Antibody substitutions against a phage head-tail connector protein

The target is a phage head-tail connector protein from Bacillota: MLSLDTVKEFLRIDHNEEDGYLSVLLLLAKELCENYLRISPLDDEKECIRQAQLLVISHFYERRDGTPVPSAVYRLLDAYRNEVF

The starting antibody Fv, with heavy (HC) and light (LC) chains each numbered sequentially: VH: QVQLVQSGAEVKKPGSSVKVSCKASGGHARYYAIGWVRQAPGQGLEWVGSVDPDNGETNYARKFQGRVTITADKSSNIAYMELTSLRFEDTAVYYCARHPGTVKTPFRSYFGFQMEVWGQGTTVTVSS VL: QSALTQPPSASGSPGQSVTISCTGTYNDVRLRYGVSWYQQHAGKVPKLMIFETSLRNSGVPDRFSGSKSGNTASLTVSGLQAEDEADYYCSSKLSDSYSPVFGGGTKLTVL

Backbone model:
Amino acid sequence: MLSLDTVKEFLRIDHNEEDGYLSVLLLLAKELCENYLRISPLDDEKECIRQAQLLVISHFYERRDGTPVPSAVYRLLDAYRNEVF
Amino acid sequence: QVQLVQSGAEVKKPGSSVKVSCKASGGHARYYAIGWVRQAPGQGLEWVGSVDPDNGETNYARKFQGRVTITADKSSNIAYMELTSLRFEDTAVYYCARHPGTVKTPFRSYFGFQMEVWGQGTTVTVSS
Amino acid sequence: QSALTQPPSASGSPGQSVTISCTGTYNDVRLRYGVSWYQQHAGKVPKLMIFETSLRNSGVPDRFSGSKSGNTASLTVSGLQAEDEADYYCSSKLSDSYSPVFGGGTKLTVL
Repeated sequence: MLSLDTVKEFLRIDHNEEDGYLSVLLLLAKELCENYLRISPLDDEKECIRQAQLLVISHFYERRDGTPVPSAVYRLLDAYRNEVF
Repeated sequence: QVQLVQSGAEVKKPGSSVKVSCKASGGHARYYAIGWVRQAPGQGLEWVGSVDPDNGETNYARKFQGRVTITADKSSNIAYMELTSLRFEDTAVYYCARHPGTVKTPFRSYFGFQMEVWGQGTTVTVSS
Repeated sequence: QSALTQPPSASGSPGQSVTISCTGTYNDVRLRYGVSWYQQHAGKVPKLMIFETSLRNSGVPDRFSGSKSGNTASLTVSGLQAEDEADYYCSSKLSDSYSPVFGGGTKLTVL
């Protein structure tokens, strides 16, 4: 559901040369969110889920140093969990 | 937009060495690795190894350990594969290709091995 | 022998669907990692079609799809066209080592 084009727009990338790298980041972001919520597949139509994934991707795209994802990711995922519950 | 251009065909004798170059031109990618795949006449594809130009880390197929050296010069955007102690069965087309290489997150390392952009191939013929 | 087994050939008529399999050759060889699929026309360089089991590379038509079930990955070509006639190779990482391997290849003939 979250498209590579959406990711590239979010990151302001206007070329195709990192499509493989970004696709791997998308898979990892999806895995992180699914594991945290204990849901598979994700409800990718929910904006908080989409934004959480985009924040994870943006974070790892800018940092290769192992820095943890921003706490805002988990606040978005918690908002989804509370809404569904 | 990125193009990989390889050095020309080589004819070598058994026991000698060959060094094939692969120059990347164009492009904006920040992270990638250069891999090498060979194809003997009428045969399938076979992984040889790869190098990450940023840190020099290499990955060699076990079959080639001890005979292959893969290097990269980030400043010139050229990668090299050198194969020593050549045998008749090393006769093949050698391709370079760009793949994602290692992607690191706090949770795990992931090796992206899909070969996304390929060079034109370099024919290496081993004959006496 | 490759650790990944593909049928040596496959065929179909224009407009039909064809599925090419890629299976761990030995009992303890498992497809735990993503699978890539490459197309190679005679005399041409290989082209990446599918990566991570099911993701299409940029510019690859929708009629190419990939899947995995158990220890077998599959490439499905629907709406078969004459231009699909080529050799197809699967590739995957089979252990904690970083070296991928290729399957032996499948020659797809369009009848």

All structures and binding effects here are computed predictions that only experiments could confirm.

Round 1 changes HC Tyr31 to Phe, HC Asp54 to Glu and HC Arg108 to His, and predicted affinity stays about level. Phe31 keeps contact with target Arg64 and trades target Tyr21 for Tyr61 and Glu62. Positions 54 and 108 lose their salt bridges to target Arg64 and Glu31, respectively, though new backbone hydrogen bonds to Arg64 may compensate. The starting design remains the current lead.

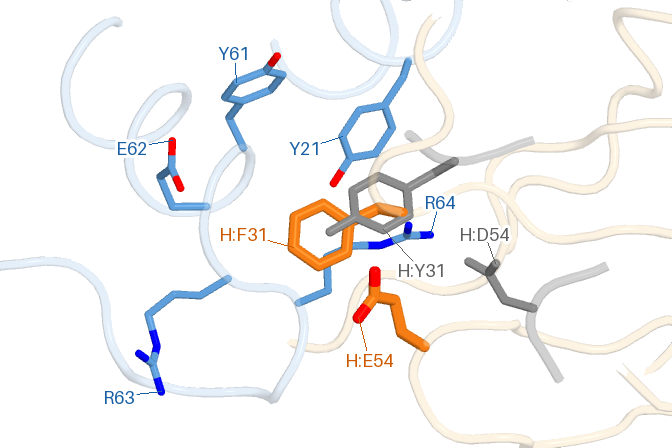
HC Tyr31 to Phe and HC Asp54 to Glu, with old side chains gray, new ones orange, and target residues including Tyr21, Tyr61 and Arg64 blue. Only one of the repeated predictions is pictured each time, with dashes for its possible hydrogen bonds; some don't hold up in repeat predictions, and the text doesn't count them.

Round 2 combines HC Gly27 to Asn, HC Tyr31 to Lys and LC Phe51 to Arg. Predicted affinity falls, and the set is dropped. Two rings that lay against the target, Tyr31 on its Tyr21 and Arg64 and Phe51 on its Ser23, become flexible cations. Lost packing is a plausible cause, but the complex cannot be modelled reliably.

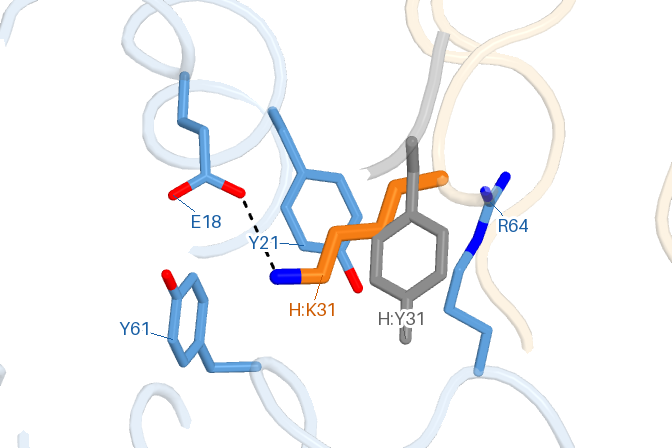
HC Tyr31 to Lys, with target Glu18, Tyr21, Tyr61 and Arg64.

In round 3, HC Asp54 to Arg and HC Phe107 to Trp leave predicted affinity much the same. Trp107 keeps the contact with target Leu32, reaches Phe60 and hydrogen bonds to Glu31. Arg54 replaces a salt bridge with a like charge beside target Arg64, so the effects may cancel. Neither is kept.

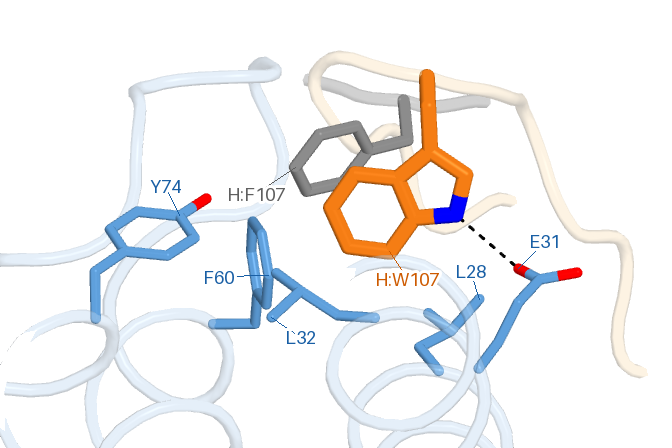
HC Phe107 to Trp, with target Glu31, Leu32 and Phe60.

Round 4 changes HC Gly101 to Ile, and predicted affinity rises. This CDR-H3 glycine had no steady contact, whereas isoleucine rests against target Tyr21 and Arg64. A branched hydrocarbon probably suits the tyrosine ring and the arginine's nonpolar stem. Nearby contacts shift too: HC Val103 takes over target Phe60 from HC Pro106, and HC Tyr110 gains a hydrogen bond to target Glu31. This becomes the current lead.

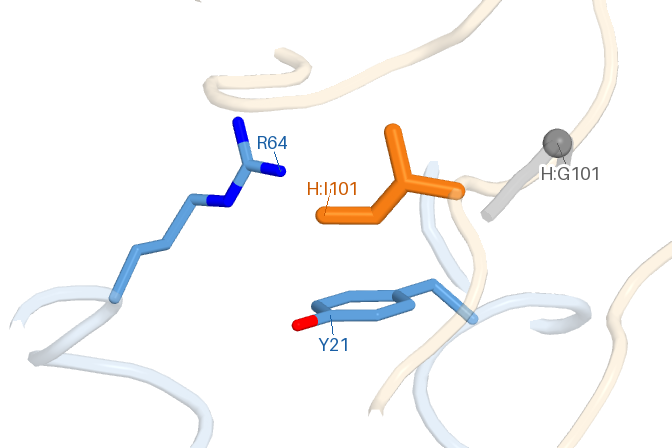
HC Gly101 to Ile, with target Tyr21 and Arg64.

HC Gly112 to Met, in round 5, hardly moves predicted affinity. Where glycine only grazed target Val24, methionine covers both Val24 and Tyr21. However, HC Ile101 loses its own contact with Tyr21, suggesting that packing is merely redistributed. Glycine stays.

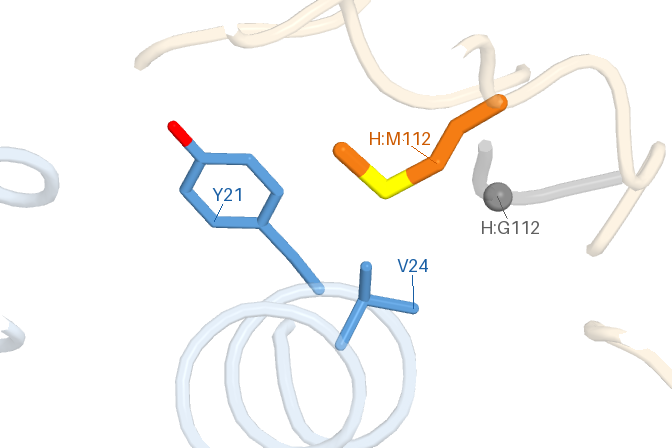
HC Gly112 to Met, with target Tyr21 and Val24.

Round 6 tries HC Arg30 to Tyr, and predicted affinity falls sharply. In the current lead, this CDR-H1 arginine forms a salt bridge with target Glu62 and a backbone hydrogen bond to target Glu18. The variant yields no dependable structure, but losing a positive charge beside two carboxylates is a likely cost. Arginine is retained.

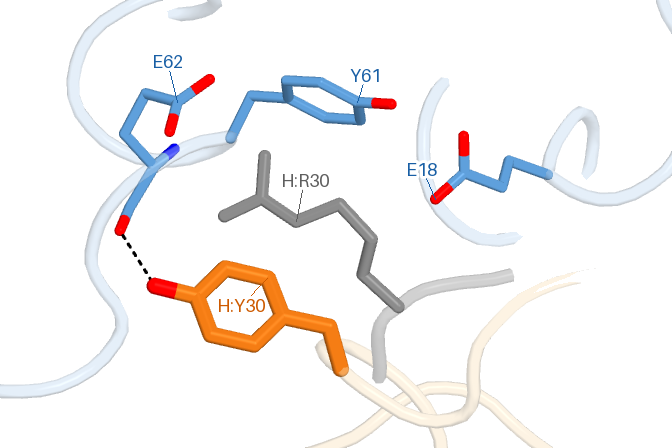
HC Arg30 to Tyr, with target Glu18, Tyr61 and Glu62.

With HC Tyr110 to Lys in round 7, predicted affinity falls steeply. The tyrosine lies across target Leu27, Leu28 and Glu31 and hydrogen bonds to the glutamate. Lysine could in principle pair with that acid, but probably cannot replace a broad ring over the leucines. Its actual placement is uncertain, and it is rejected.

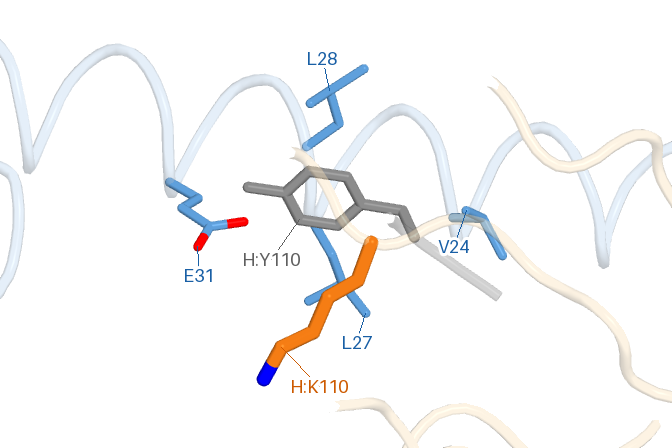
HC Tyr110 to Lys, with target Val24, Leu27, Leu28 and Glu31.

Round 8, HC Asn55 to Ala, brings a large fall in predicted affinity. This CDR-H2 asparagine only brushes target Arg64, and the variant has no trustworthy bound model, so the contacts do not explain the loss. Asparagine often stabilizes turns and may do so here. It stays in place.

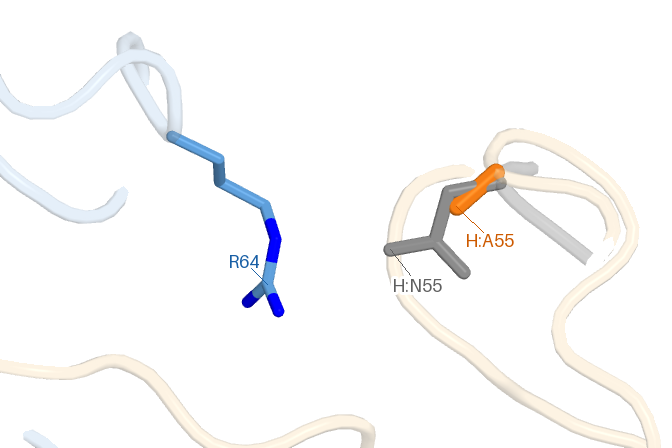
HC Asn55 to Ala, with target Arg64.

Round 9 joins HC Ala33 to Ser, HC Tyr110 to Phe and LC Glu52 to Thr, and predicted affinity rises. In CDR-L2, a glutamate that scarcely reached target Val24 gives way to a shorter, neutral threonine that hydrogen bonds to target Ser23. Phe110 preserves the ring's packing without the bond to target Glu31, and position 33 still has no steady contact. The new hydrogen bond may help, though no substitution is isolated here. All three enter the current lead.

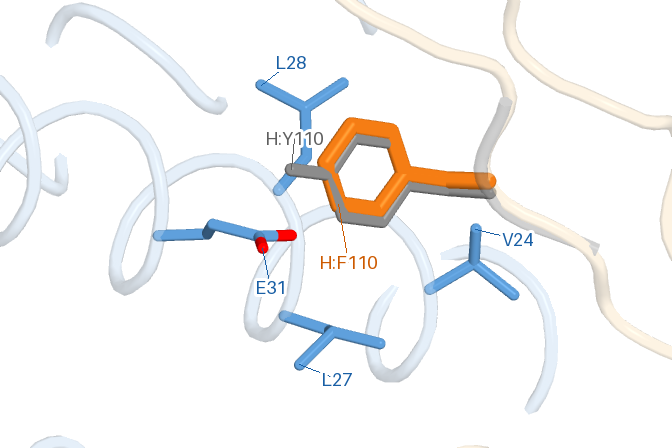
HC Tyr110 to Phe, with target Leu27, Leu28 and Glu31.

Round 10 pairs HC Thr105 to Val with HC Glu116 to Met. Predicted affinity rises, and both are carried forward. Valine meets the same target Leu28 and Phe60 as threonine, with a methyl replacing the hydroxyl against these oily side chains. Met116 packs against target Gly20, whose backbone the glutamate had hydrogen bonded. HC Pro100 also gains contact with target Val24, and HC Gln114 bonds to target Ser23. A better nonpolar match is plausible, but the credit belongs to the pair.

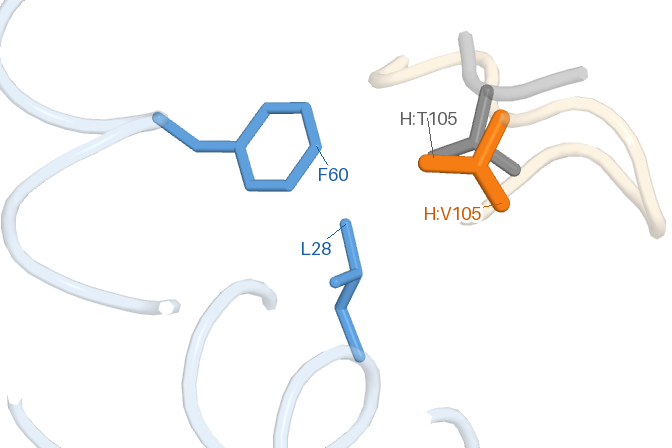
HC Thr105 to Val, with target Leu28 and Phe60.

In round 11, HC Phe110 to Tyr, HC Phe111 to Met and LC Leu55 to Lys leave predicted affinity essentially unchanged. Tyr110 regains its hydrogen bond to target Glu31, while HC Phe107 loses contact with target Glu31 and Leu32. Position 111 still only skims target Val24, and lysine meets target Leu4 as leucine did. The current lead stands.

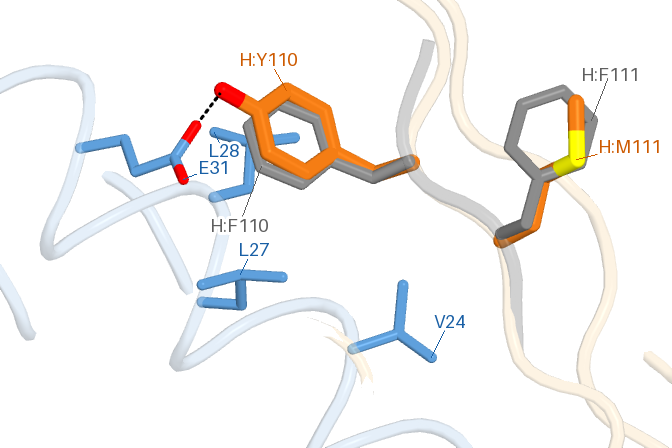
HC Phe110 to Tyr and HC Phe111 to Met, with target Val24, Leu27, Leu28 and Glu31.

Round 12 makes HC Gly112 to Thr and LC Phe51 to Val, and predicted affinity falls a long way. The framework phenylalanine spans target Leu4, Asp19, Gly20 and Ser23, whereas the smaller valine loses Leu4 and hardly reaches the rest. Thr112 settles against target Val24, but HC Pro100 loses that contact. Removing the ring may be the larger cost, although threonine could also disturb CDR-H3. Both are discarded.

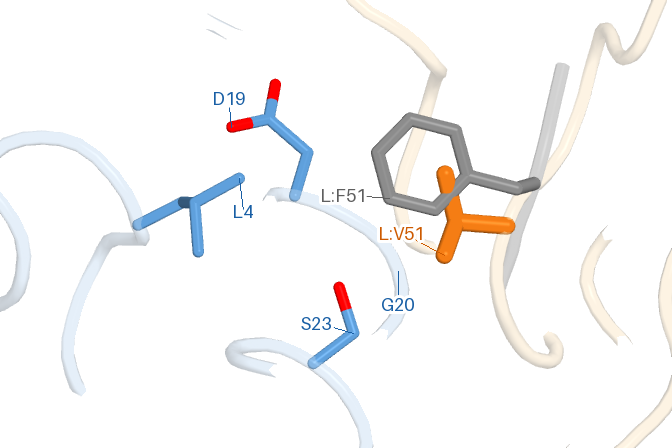
LC Phe51 to Val, with target Leu4, Asp19, Gly20 and Ser23.

After HC Phe110 to Ser and HC Gly112 to Ser in round 13, predicted affinity falls. Ser110 retains target Leu28 but gives up Leu27 and Glu31, while Ser112 gains target Val24 as HC Pro100 loses it. The result fits a need for a ring at 110, though the two effects cannot be separated. Neither serine is adopted.

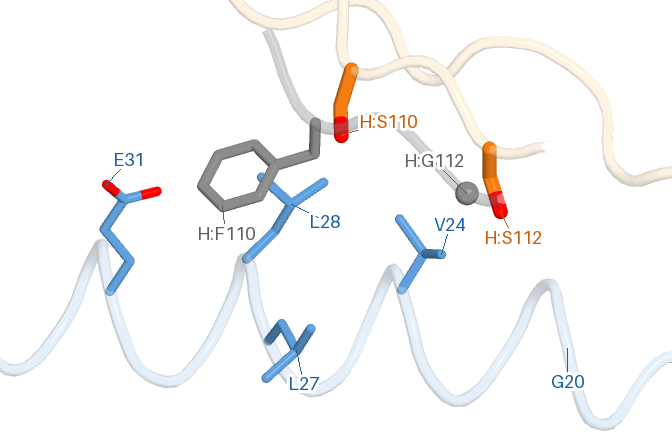
HC Phe110 to Ser and HC Gly112 to Ser, with target Val24, Leu27, Leu28 and Glu31.

Round 14 tests HC Phe110 to Tyr alone, and predicted affinity holds about steady. The hydroxyl restores the hydrogen bond to target Glu31, but HC Phe107 again loses target Glu31 and Leu32. The ring thus seems to matter more than its hydroxyl, which suggests that the gain in round 9 owes more to the other substitutions. Phenylalanine stays.

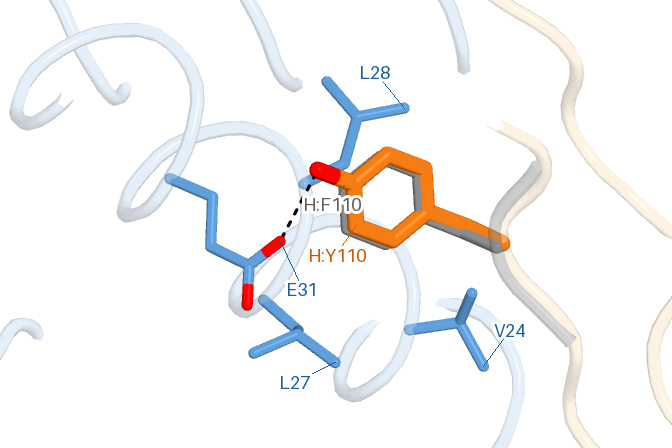
HC Phe110 to Tyr, with target Leu27, Leu28 and Glu31.

Round 15 changes LC Ser58 to Thr, with no appreciable shift in predicted affinity. Both residues touch and hydrogen bond to target Asn16, so the extra methyl appears to add little. Serine is kept.

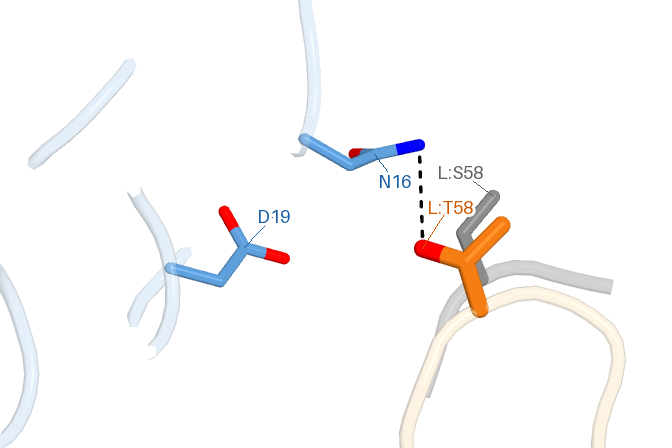
LC Ser58 to Thr, with target Asn16 and Asp19.

The best design is the lead from round 10, carrying HC Ala33 to Ser, Gly101 to Ile, Thr105 to Val, Tyr110 to Phe and Glu116 to Met, plus LC Glu52 to Thr. Its predicted affinity is far above that of the start, and its interface is modelled with confidence.

Its sequence: VH: QVQLVQSGAEVKKPGSSVKVSCKASGGHARYYSIGWVRQAPGQGLEWVGSVDPDNGETNYARKFQGRVTITADKSSNIAYMELTSLRFEDTAVYYCARHPITVKVPFRSFFGFQMMVWGQGTTVTVSS VL: QSALTQPPSASGSPGQSVTISCTGTYNDVRLRYGVSWYQQHAGKVPKLMIFTTSLRNSGVPDRFSGSKSGNTASLTVSGLQAEDEADYYCSSKLSDSYSPVFGGGTKLTVL

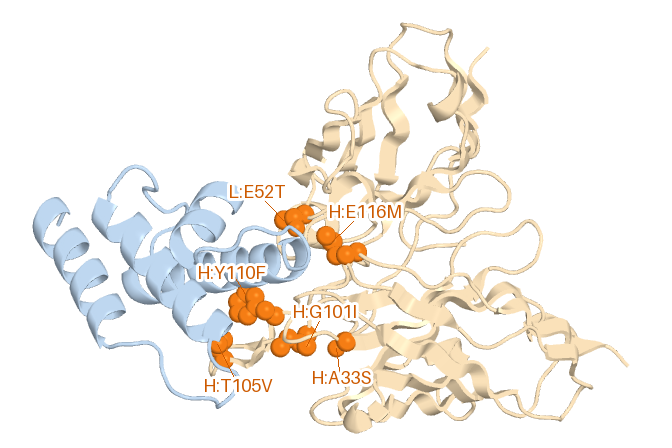
The final complex, with the target pale blue, the antibody pale orange and side chains that differ from the start as orange spheres.

For this target, the predictions favor nonpolar CDR-H3 side chains over its helices: isoleucine at HC 101 against target Tyr21 and Arg64, valines at HC 103 and 105 against target Leu28 and Phe60, and either Phe or Tyr at HC 110 across target Leu27 and Leu28. Around target Gly20 and Ser23, the preferred design has methionine at HC 116, a large ring at LC 51 and a small hydrogen bonding residue at LC 52, although each was varied only alongside other substitutions. Polar contacts complete the site, notably HC Arg30 with target Glu62 and the CDR-H1 backbone with target Glu17 and Glu18. The salt bridges from HC 54 and 108 appear more negotiable.

The predictions argue against replacing the ring at HC 110 or LC 51 with a small or charged side chain, exchanging HC Arg30 for tyrosine, or trimming HC Asn55 to alanine. They also show little reward for a new contact that costs a neighboring residue its own.